Biochemist: Which surface of the target does this antibody Fv cover?

Structural biologist: A mostly helical face of the carrier domain of tyrocidine synthase 3, from Brevibacillus parabrevis, where hydrophobic side chains lie among polar ones. All the structures and effects we discuss are computed predictions about that interface, not measurements.

Biochemist: The target sequence is: APRNATEQQLAAIWQEVLGVEPIGITDQFFELGGHSLKATLLIAKVYEYMQIELPLNLIFQYPTIEKVADFITHKR

The starting Fv is: VH: QVQLVQSGAEVKKPGASVKVSCKAFGYTFTSYLIHWVRQAPGQGLEWVGWINPPVGETNYAQKFQGRVTMTRDTSISTAYMELSRLRSDDTAVYYCARFSTVPIGFDIWGQGTMVTVSS VL: DIQMTQSPSSVSASVGDRVTIACRASESVGTILNWYQQRPGKAPQLLIYAASRLHSGVPSRFSGSGSGTDFTLTINSLQPEDFATYYCQQIKGDPLTFGGGTKLEIK

A model of the two together, with the target as the first chain:
Amino acid sequence: APRNATEQQLAAIWQEVLGVEPIGITDQFFELGGHSLKATLLIAKVYEYMQIELPLNLIFQYPTIEKVADFITHKR
Amino acid sequence: QVQLVQSGAEVKKPGASVKVSCKAFGYTFTSYLIHWVRQAPGQGLEWVGWINPPVGETNYAQKFQGRVTMTRDTSISTAYMELSRLRSDDTAVYYCARFSTVPIGFDIWGQGTMVTVSS
Amino acid sequence: DIQMTQSPSSVSASVGDRVTIACRASESVGTILNWYQQRPGKAPQLLIYAASRLHSGVPSRFSGSGSGTDFTLTINSLQPEDFATYYCQQIKGDPLTFGGGTKLEIK
Repeated sequence: APRNATEQQLAAIWQEVLGVEPIGITDQFFELGGHSLKATLLIAKVYEYMQIELPLNLIFQYPTIEKVADFITHKR
Repeated sequence: QVQLVQSGAEVKKPGASVKVSCKAFGYTFTSYLIHWVRQAPGQGLEWVGWINPPVGETNYAQKFQGRVTMTRDTSISTAYMELSRLRSDDTAVYYCARFSTVPIGFDIWGQGTMVTVSS
Repeated sequence: DIQMTQSPSSVSASVGDRVTIACRASESVGTILNWYQQRPGKAPQLLIYAASRLHSGVPSRFSGSGSGTDFTLTINSLQPEDFATYYCQQIKGDPLTFGGGTKLEIK
């Protein structure tokens, strides 16, 4: 389950893009039906909703909500 | 000057294969998906598939499964689409297009490559 | 697959006219719907993205609206350069699909 506001926002975006509920913060994006196009849509929505511009390849390096949230927190 | 430049027109016989190239200029090739879209003479646009350049992941429209192969060479910023077992109804202009996140969509298109399949 | 239906398939209009082009999706695509303009002999160009947002450099006489399944492209005060074919496209999911196109011709 999401542990903070960043993880809550990311979980909502992941659910919207993947069409899956519920999503755990350690669930693997690519095991839930993610692929390169959905990763692109995910990044576009993160920019739209959170005003954070992430590189597309981030999801391949950090394929979970927990890791992406951690990246955002430490990068910012 | 961000652009995609495609290889020249091709004339092929039925049963042959064609490989179209799409070279990227002015942007980081590995940061965007490349899609392929075709347009038969006087017809609308038809999506063929995409490739993700850094990892090589592809997805093809069901109609083209088993006949299309998309590849890339990141060292020369070039994507390729190969279509095999050509038929006359494969005659079309084939476009490559960059898929962006901001703006979301095909923001840069190649100039198109005419492929004519005739006996 | 999500089918995209455009209407009309063609329209004749004069410079200065207002034209509306419709696009309908077979299932909801939210706002992830784009419009492209294709002039004769040229590649398509992105015109409107995310249903209503103008791409950089697109004149304000173009506007888009809609969400879900029903979308509209409107051109106010047509100019000579606007005579082209217009396509809508959903990008919610694979396969990406285009509408059949609307050819806008000079009356």

Numbering is sequential along each chain. H: and L: mark the antibody's heavy and light chains, and target residues have no prefix. Each design is built on and compared with the best so far, the incumbent.

What is your best estimate: does H:P54→Y strengthen, weaken or preserve binding?

Structural biologist: It strengthens binding, by this estimate, and gives us a new incumbent. Proline at this CDR-H2 position has no steady contact, whereas tyrosine rests against N57 and F60 and hydrogen-bonds to Q61. H:L33 also gains L56. The larger ring probably reaches helical surface that proline leaves uncovered.

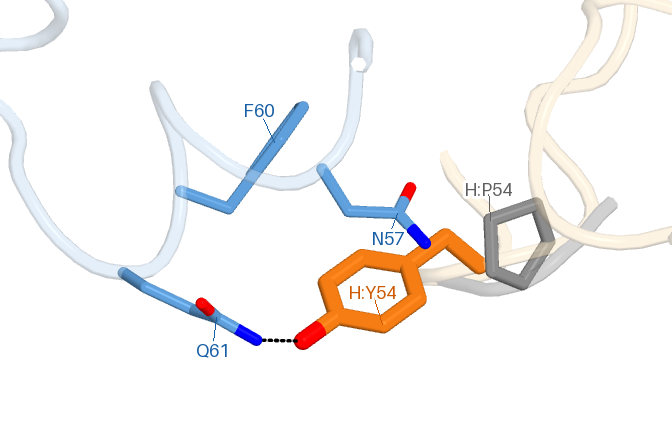
H:P54→Y is shown with the old side chain gray, the new one orange, and target residues N57, F60 and Q61 blue. Only one of the repeated predictions is pictured each time, with dashes for its possible hydrogen bonds; some don't hold up in repeat predictions, and the text doesn't count them.

Biochemist: What consequence does H:W50→M with H:T101→Q have?

Structural biologist: Essentially none is predicted, so the incumbent stays. Methionine keeps tryptophan's contacts with S36 and L37. In CDR-H3, glutamine keeps T40 and I43 and trades A44 for L56.

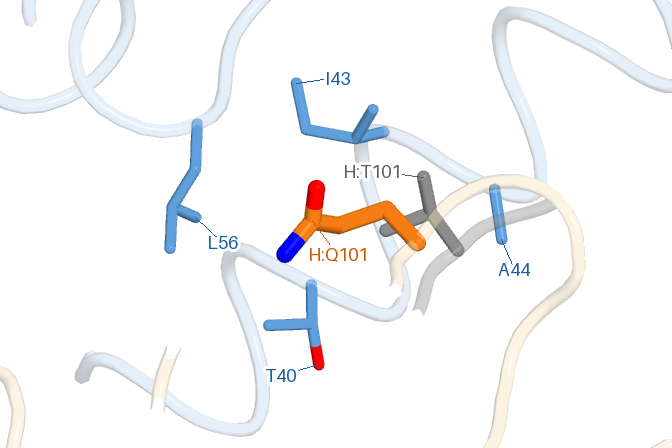
H:T101→Q is shown with T40, I43, A44 and L56.

Biochemist: Tell me what H:Y54→F does to affinity.

Structural biologist: It leaves predicted affinity about unchanged, and tyrosine stays. Phenylalanine retains N57 but loses F60 and the hydrogen bond to Q61, suggesting that the ring matters more than its hydroxyl.

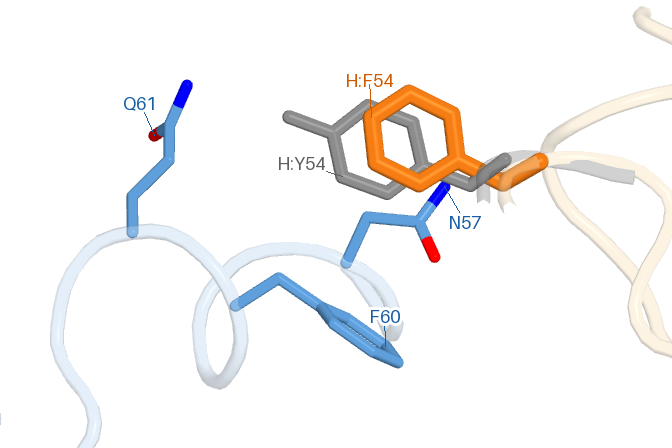
H:Y54→F is shown with N57, F60 and Q61.

Biochemist: Does H:T101→R reduce affinity?

Structural biologist: No, modelled affinity is much the same, and threonine stays. Arginine keeps I43 and A44, loses T40 and hydrogen-bonds to the backbone of L54, while H:L33 loses L56. The gains and losses may cancel.

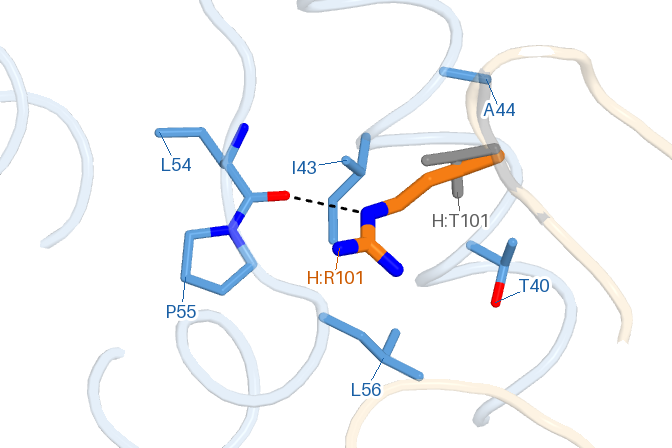
H:T101→R is shown with T40, I43, A44 and L54.

Biochemist: Is H:N52→F with H:T101→R worth synthesizing for tighter binding?

Structural biologist: No, it is predicted to bind slightly worse. Phenylalanine in CDR-H2 touches S36, L56 and F60 but cannot make asparagine's hydrogen bond to S36. Since arginine alone is neutral and repeats its contacts here, that missing bond is a plausible cause.

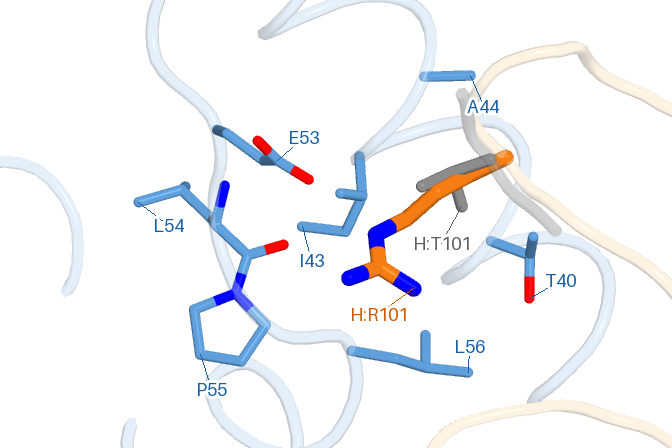
H:T101→R is shown with I43, A44, E53 and L54.

Biochemist: Is binding preserved with H:L33→H?

Structural biologist: No, predicted binding is greatly reduced. This CDR-H1 leucine lies against S36, L37 and L56, and histidine keeps only S36. H:W50 also loses L37. A polar ring seems poorly suited to the target's two leucines, despite new contacts elsewhere.

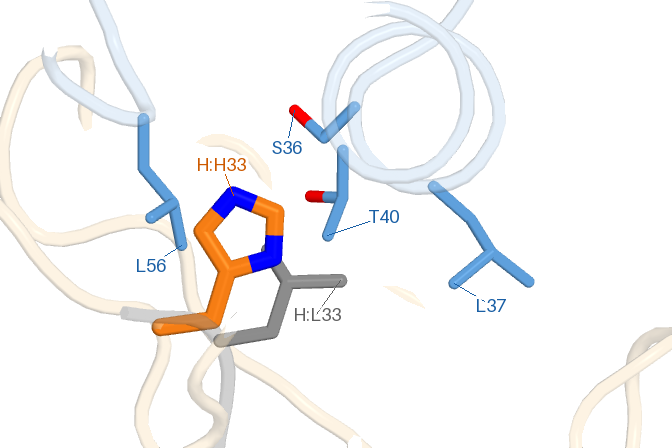
H:L33→H is shown with S36, L37, T40 and L56.

Biochemist: Would you estimate that H:W50→V with H:V55→Y strengthens, weakens or preserves binding?

Structural biologist: It weakens binding, by this estimate. Valine still meets S36 and L37, and tyrosine keeps F60 while adding F30 and a hydrogen bond to the F60 backbone. But the antibody shifts, with H:N52 losing S36 and H:L33 losing L37. Neither substitution can be blamed alone.

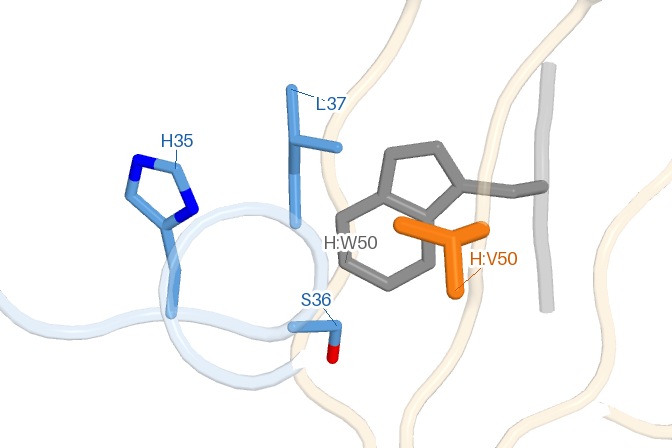
H:W50→V is shown with target residues H35, S36 and L37.

Biochemist: What consequence does H:L33→N have?

Structural biologist: Predicted binding becomes far weaker. No reliable bound arrangement emerges, so I cannot describe new contacts. Asparagine is near leucine's size but polar, which again suggests that the site by L37 and L56 needs a hydrophobic partner.

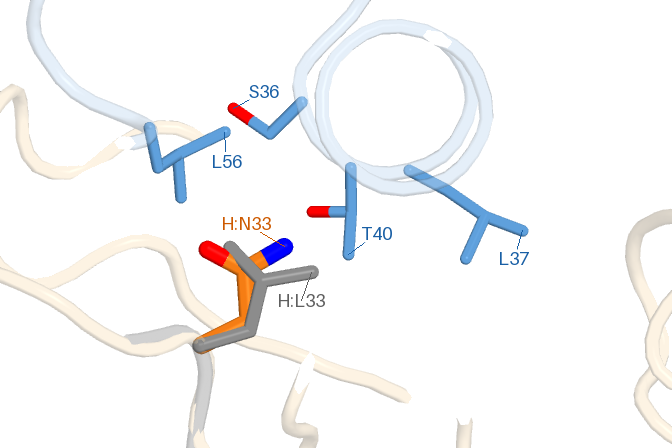
H:L33→N is shown with S36, L37, T40 and L56.

Biochemist: Tell me what H:W50→E with H:E57→A does to affinity.

Structural biologist: It sharply lowers expected affinity, and the antibody cannot be placed with confidence. The pair puts a charge where tryptophan covers L37. It also removes the CDR-H2 glutamate that touches the target's H35 and hydrogen-bonds to both the backbone and side chain of S36. Either change could be costly.

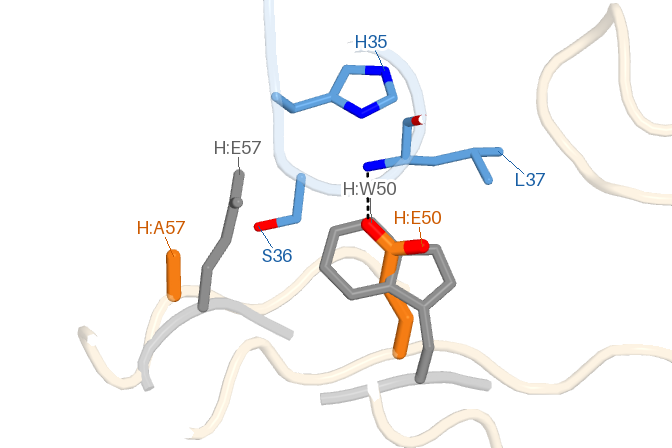
H:W50→E and H:E57→A are shown with target residues H35, S36 and L37.

Biochemist: Does H:V55→L reduce affinity?

Structural biologist: Yes, in the prediction it does. Both side chains touch F60, but contacts elsewhere rearrange: some appear, while H:L33 loses L56, H:E57 loses H35 and H:T101 loses A44. Extra bulk may unsettle the fit, though the contacts give no clear explanation.

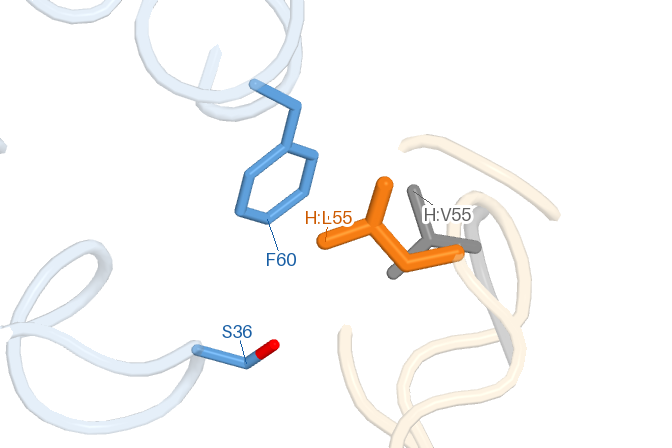
H:V55→L is shown with S36 and F60.

Biochemist: Is H:N52→Q with H:E57→T worth making for tighter binding?

Structural biologist: No, it is expected to bind far worse, with no dependable model of the complex. Both original residues hydrogen-bond to S36. Glutamine may be too long for that geometry, and threonine too short.

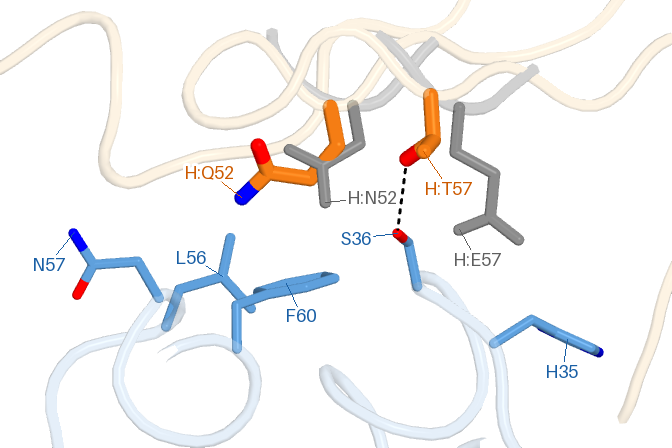
H:N52→Q and H:E57→T are shown with target residues H35, S36, L56, N57 and F60.

Biochemist: Is binding preserved with H:E57→S?

Structural biologist: No, computed binding falls steeply, and the antibody's placement becomes uncertain. This design isolates the glutamate. Serine can form hydrogen bonds, but presumably lacks the reach and the carboxylate needed to hold S36 at two points.

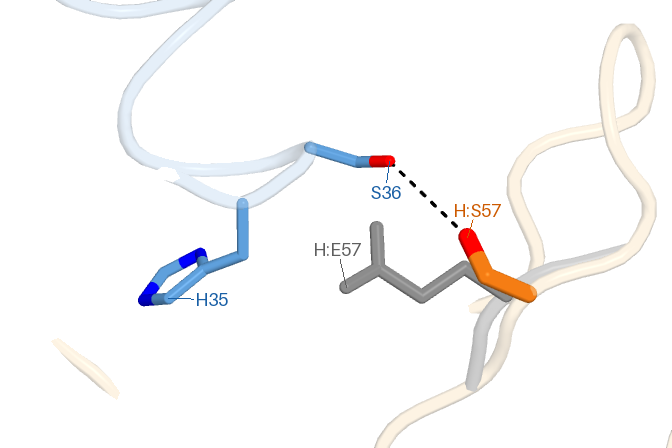
H:E57→S is shown with target residues H35 and S36.

Biochemist: What is your estimate for H:N52→Q with H:E57→H: stronger, weaker or preserved?

Structural biologist: Far weaker, by this estimate, again without a trustworthy complex. Histidine is longer than serine but has no carboxylate either, and the other partner of S36 changes too.

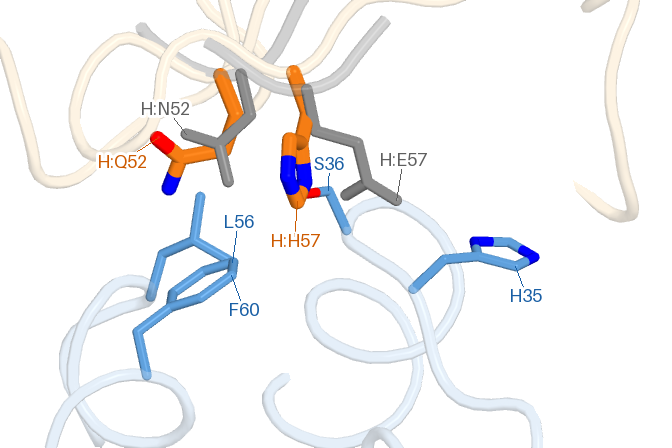
H:N52→Q and H:E57→H are shown with target residues H35, S36, L56 and F60.

Biochemist: What consequence does H:S31→E with H:Y54→H have?

Structural biologist: Predicted binding is about unchanged, so the incumbent still carries only H:P54→Y. Glutamate in CDR-H1, like serine, just grazes L56 and N57. Histidine keeps N57 but loses F60 and Q61. New hydrogen bonds from L:T31 to E48 and from L:D94 to the target's H35 may compensate.

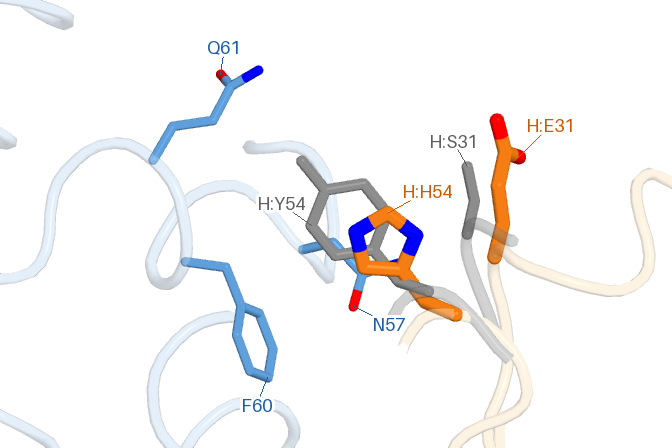
H:Y54→H and H:S31→E are shown with N57, F60 and Q61.

Biochemist: Tell me what H:W50→Y with H:T101→Q does to affinity.

Structural biologist: It raises predicted affinity, and both substitutions enter the incumbent. Tyrosine keeps S36 and L37 and adds a hydrogen bond to the L37 backbone, while glutamine again trades A44 for L56. The otherwise identical methionine design is neutral, so tyrosine seems to make the difference, perhaps through its ring, its new bond or both.

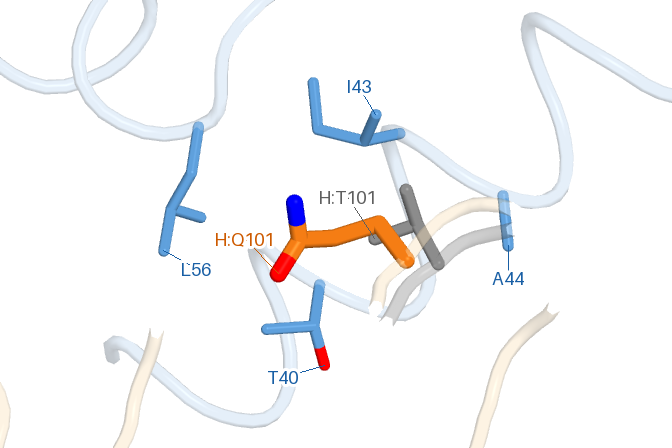
H:T101→Q is shown with T40, I43, A44 and L56.

Biochemist: Does H:S31→G with H:I104→L reduce affinity?

Structural biologist: No, it raises modelled affinity, and both carry forward. Glycine only brushes L56. In CDR-H3, leucine keeps A44 and exchanges L41 for T40, while H:L33 regains the L37 contact it lacks in the previous design. Different branching might fit the helix better, or glycine might relax its loop, but their effects are not separated.

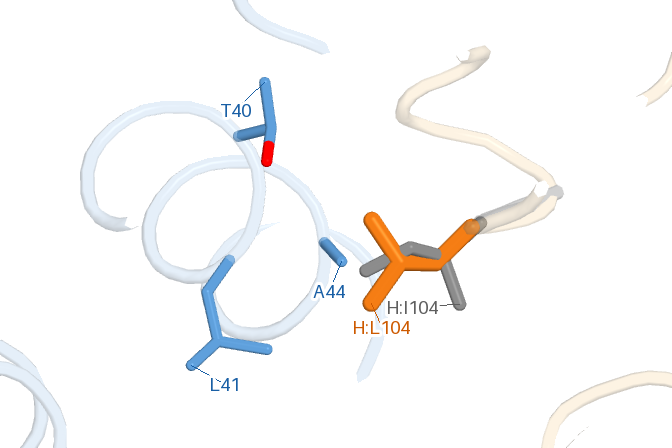
H:I104→L is shown with T40, L41 and A44.

Biochemist: Is H:N52→F with H:V102→P worth synthesizing for tighter binding?

Structural biologist: No, it is predicted to bind worse. Phenylalanine spreads over S36, L56, N57 and F60 but again gives up the S36 hydrogen bond. Proline in CDR-H3 keeps Y47 and loses E53. A new salt bridge between L:R53 and E48 apparently does not make up for these changes.

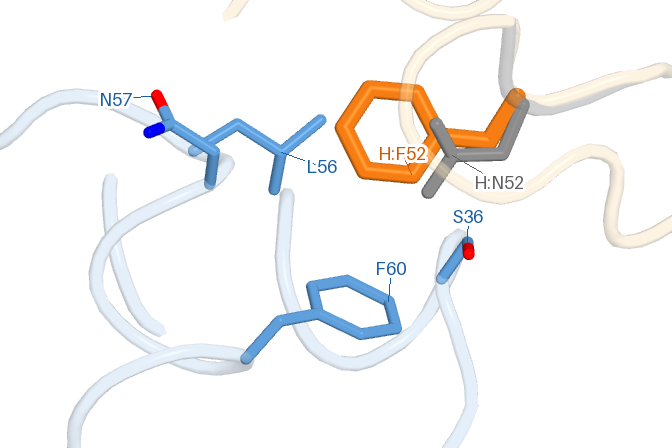
H:N52→F is shown with S36, L56, N57 and F60.

Biochemist: Is binding preserved with H:Y50→W and H:F99→L?

Structural biologist: It is preserved and slightly improved in the prediction, making this the incumbent. Tryptophan keeps S36 and L37 without the backbone hydrogen bond, so that bond appears dispensable. Leucine in CDR-H3 retains T40 and loses L37. Elsewhere, H:E57 regains H35 and H:L104 gains L41, while H:L33 loses T40 and L56. These mixed changes do not clearly explain the small gain.

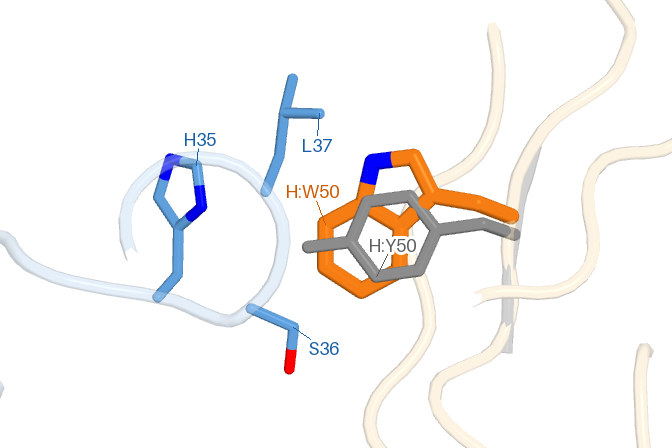
H:Y50→W is shown with target residues H35, S36 and L37.

Biochemist: Which design is best overall?

Structural biologist: That one, which is predicted to bind far better than the start and has a confidently modelled interface. It carries H:S31→G, H:P54→Y, H:F99→L, H:T101→Q and H:I104→L.

Its sequence is: VH: QVQLVQSGAEVKKPGASVKVSCKAFGYTFTGYLIHWVRQAPGQGLEWVGWINPYVGETNYAQKFQGRVTMTRDTSISTAYMELSRLRSDDTAVYYCARLSQVPLGFDIWGQGTMVTVSS VL: DIQMTQSPSSVSASVGDRVTIACRASESVGTILNWYQQRPGKAPQLLIYAASRLHSGVPSRFSGSGSGTDFTLTINSLQPEDFATYYCQQIKGDPLTFGGGTKLEIK

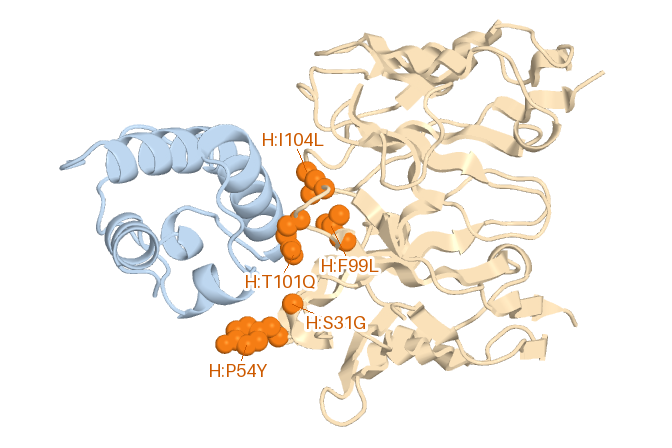
The whole final complex is shown with the target pale blue, the binder pale orange and the side chains that differ from the start as orange spheres.

Biochemist: So what does this target want from a binder?

Structural biologist: The predictions favor precise hydrogen bonding to S36, from H:E57 and H:N52, surrounded by hydrophobic packing. That means leucine at H:33 and tryptophan or tyrosine at H:50 against L37, a ring at H:54 reaching N57, and a compact valine at H:55 beside F60. Along the helix from T40 to Y47, the favored design uses H:L99, H:Q101, H:V102 and H:L104, although none is tested alone and H:101 tolerates several side chains.

The predictions argue most strongly against replacing H:E57 or making H:33 polar, and more mildly against phenylalanine at H:52 or extra bulk at H:55. Added contacts do not appear to repay the loss of hydrogen bonds to S36.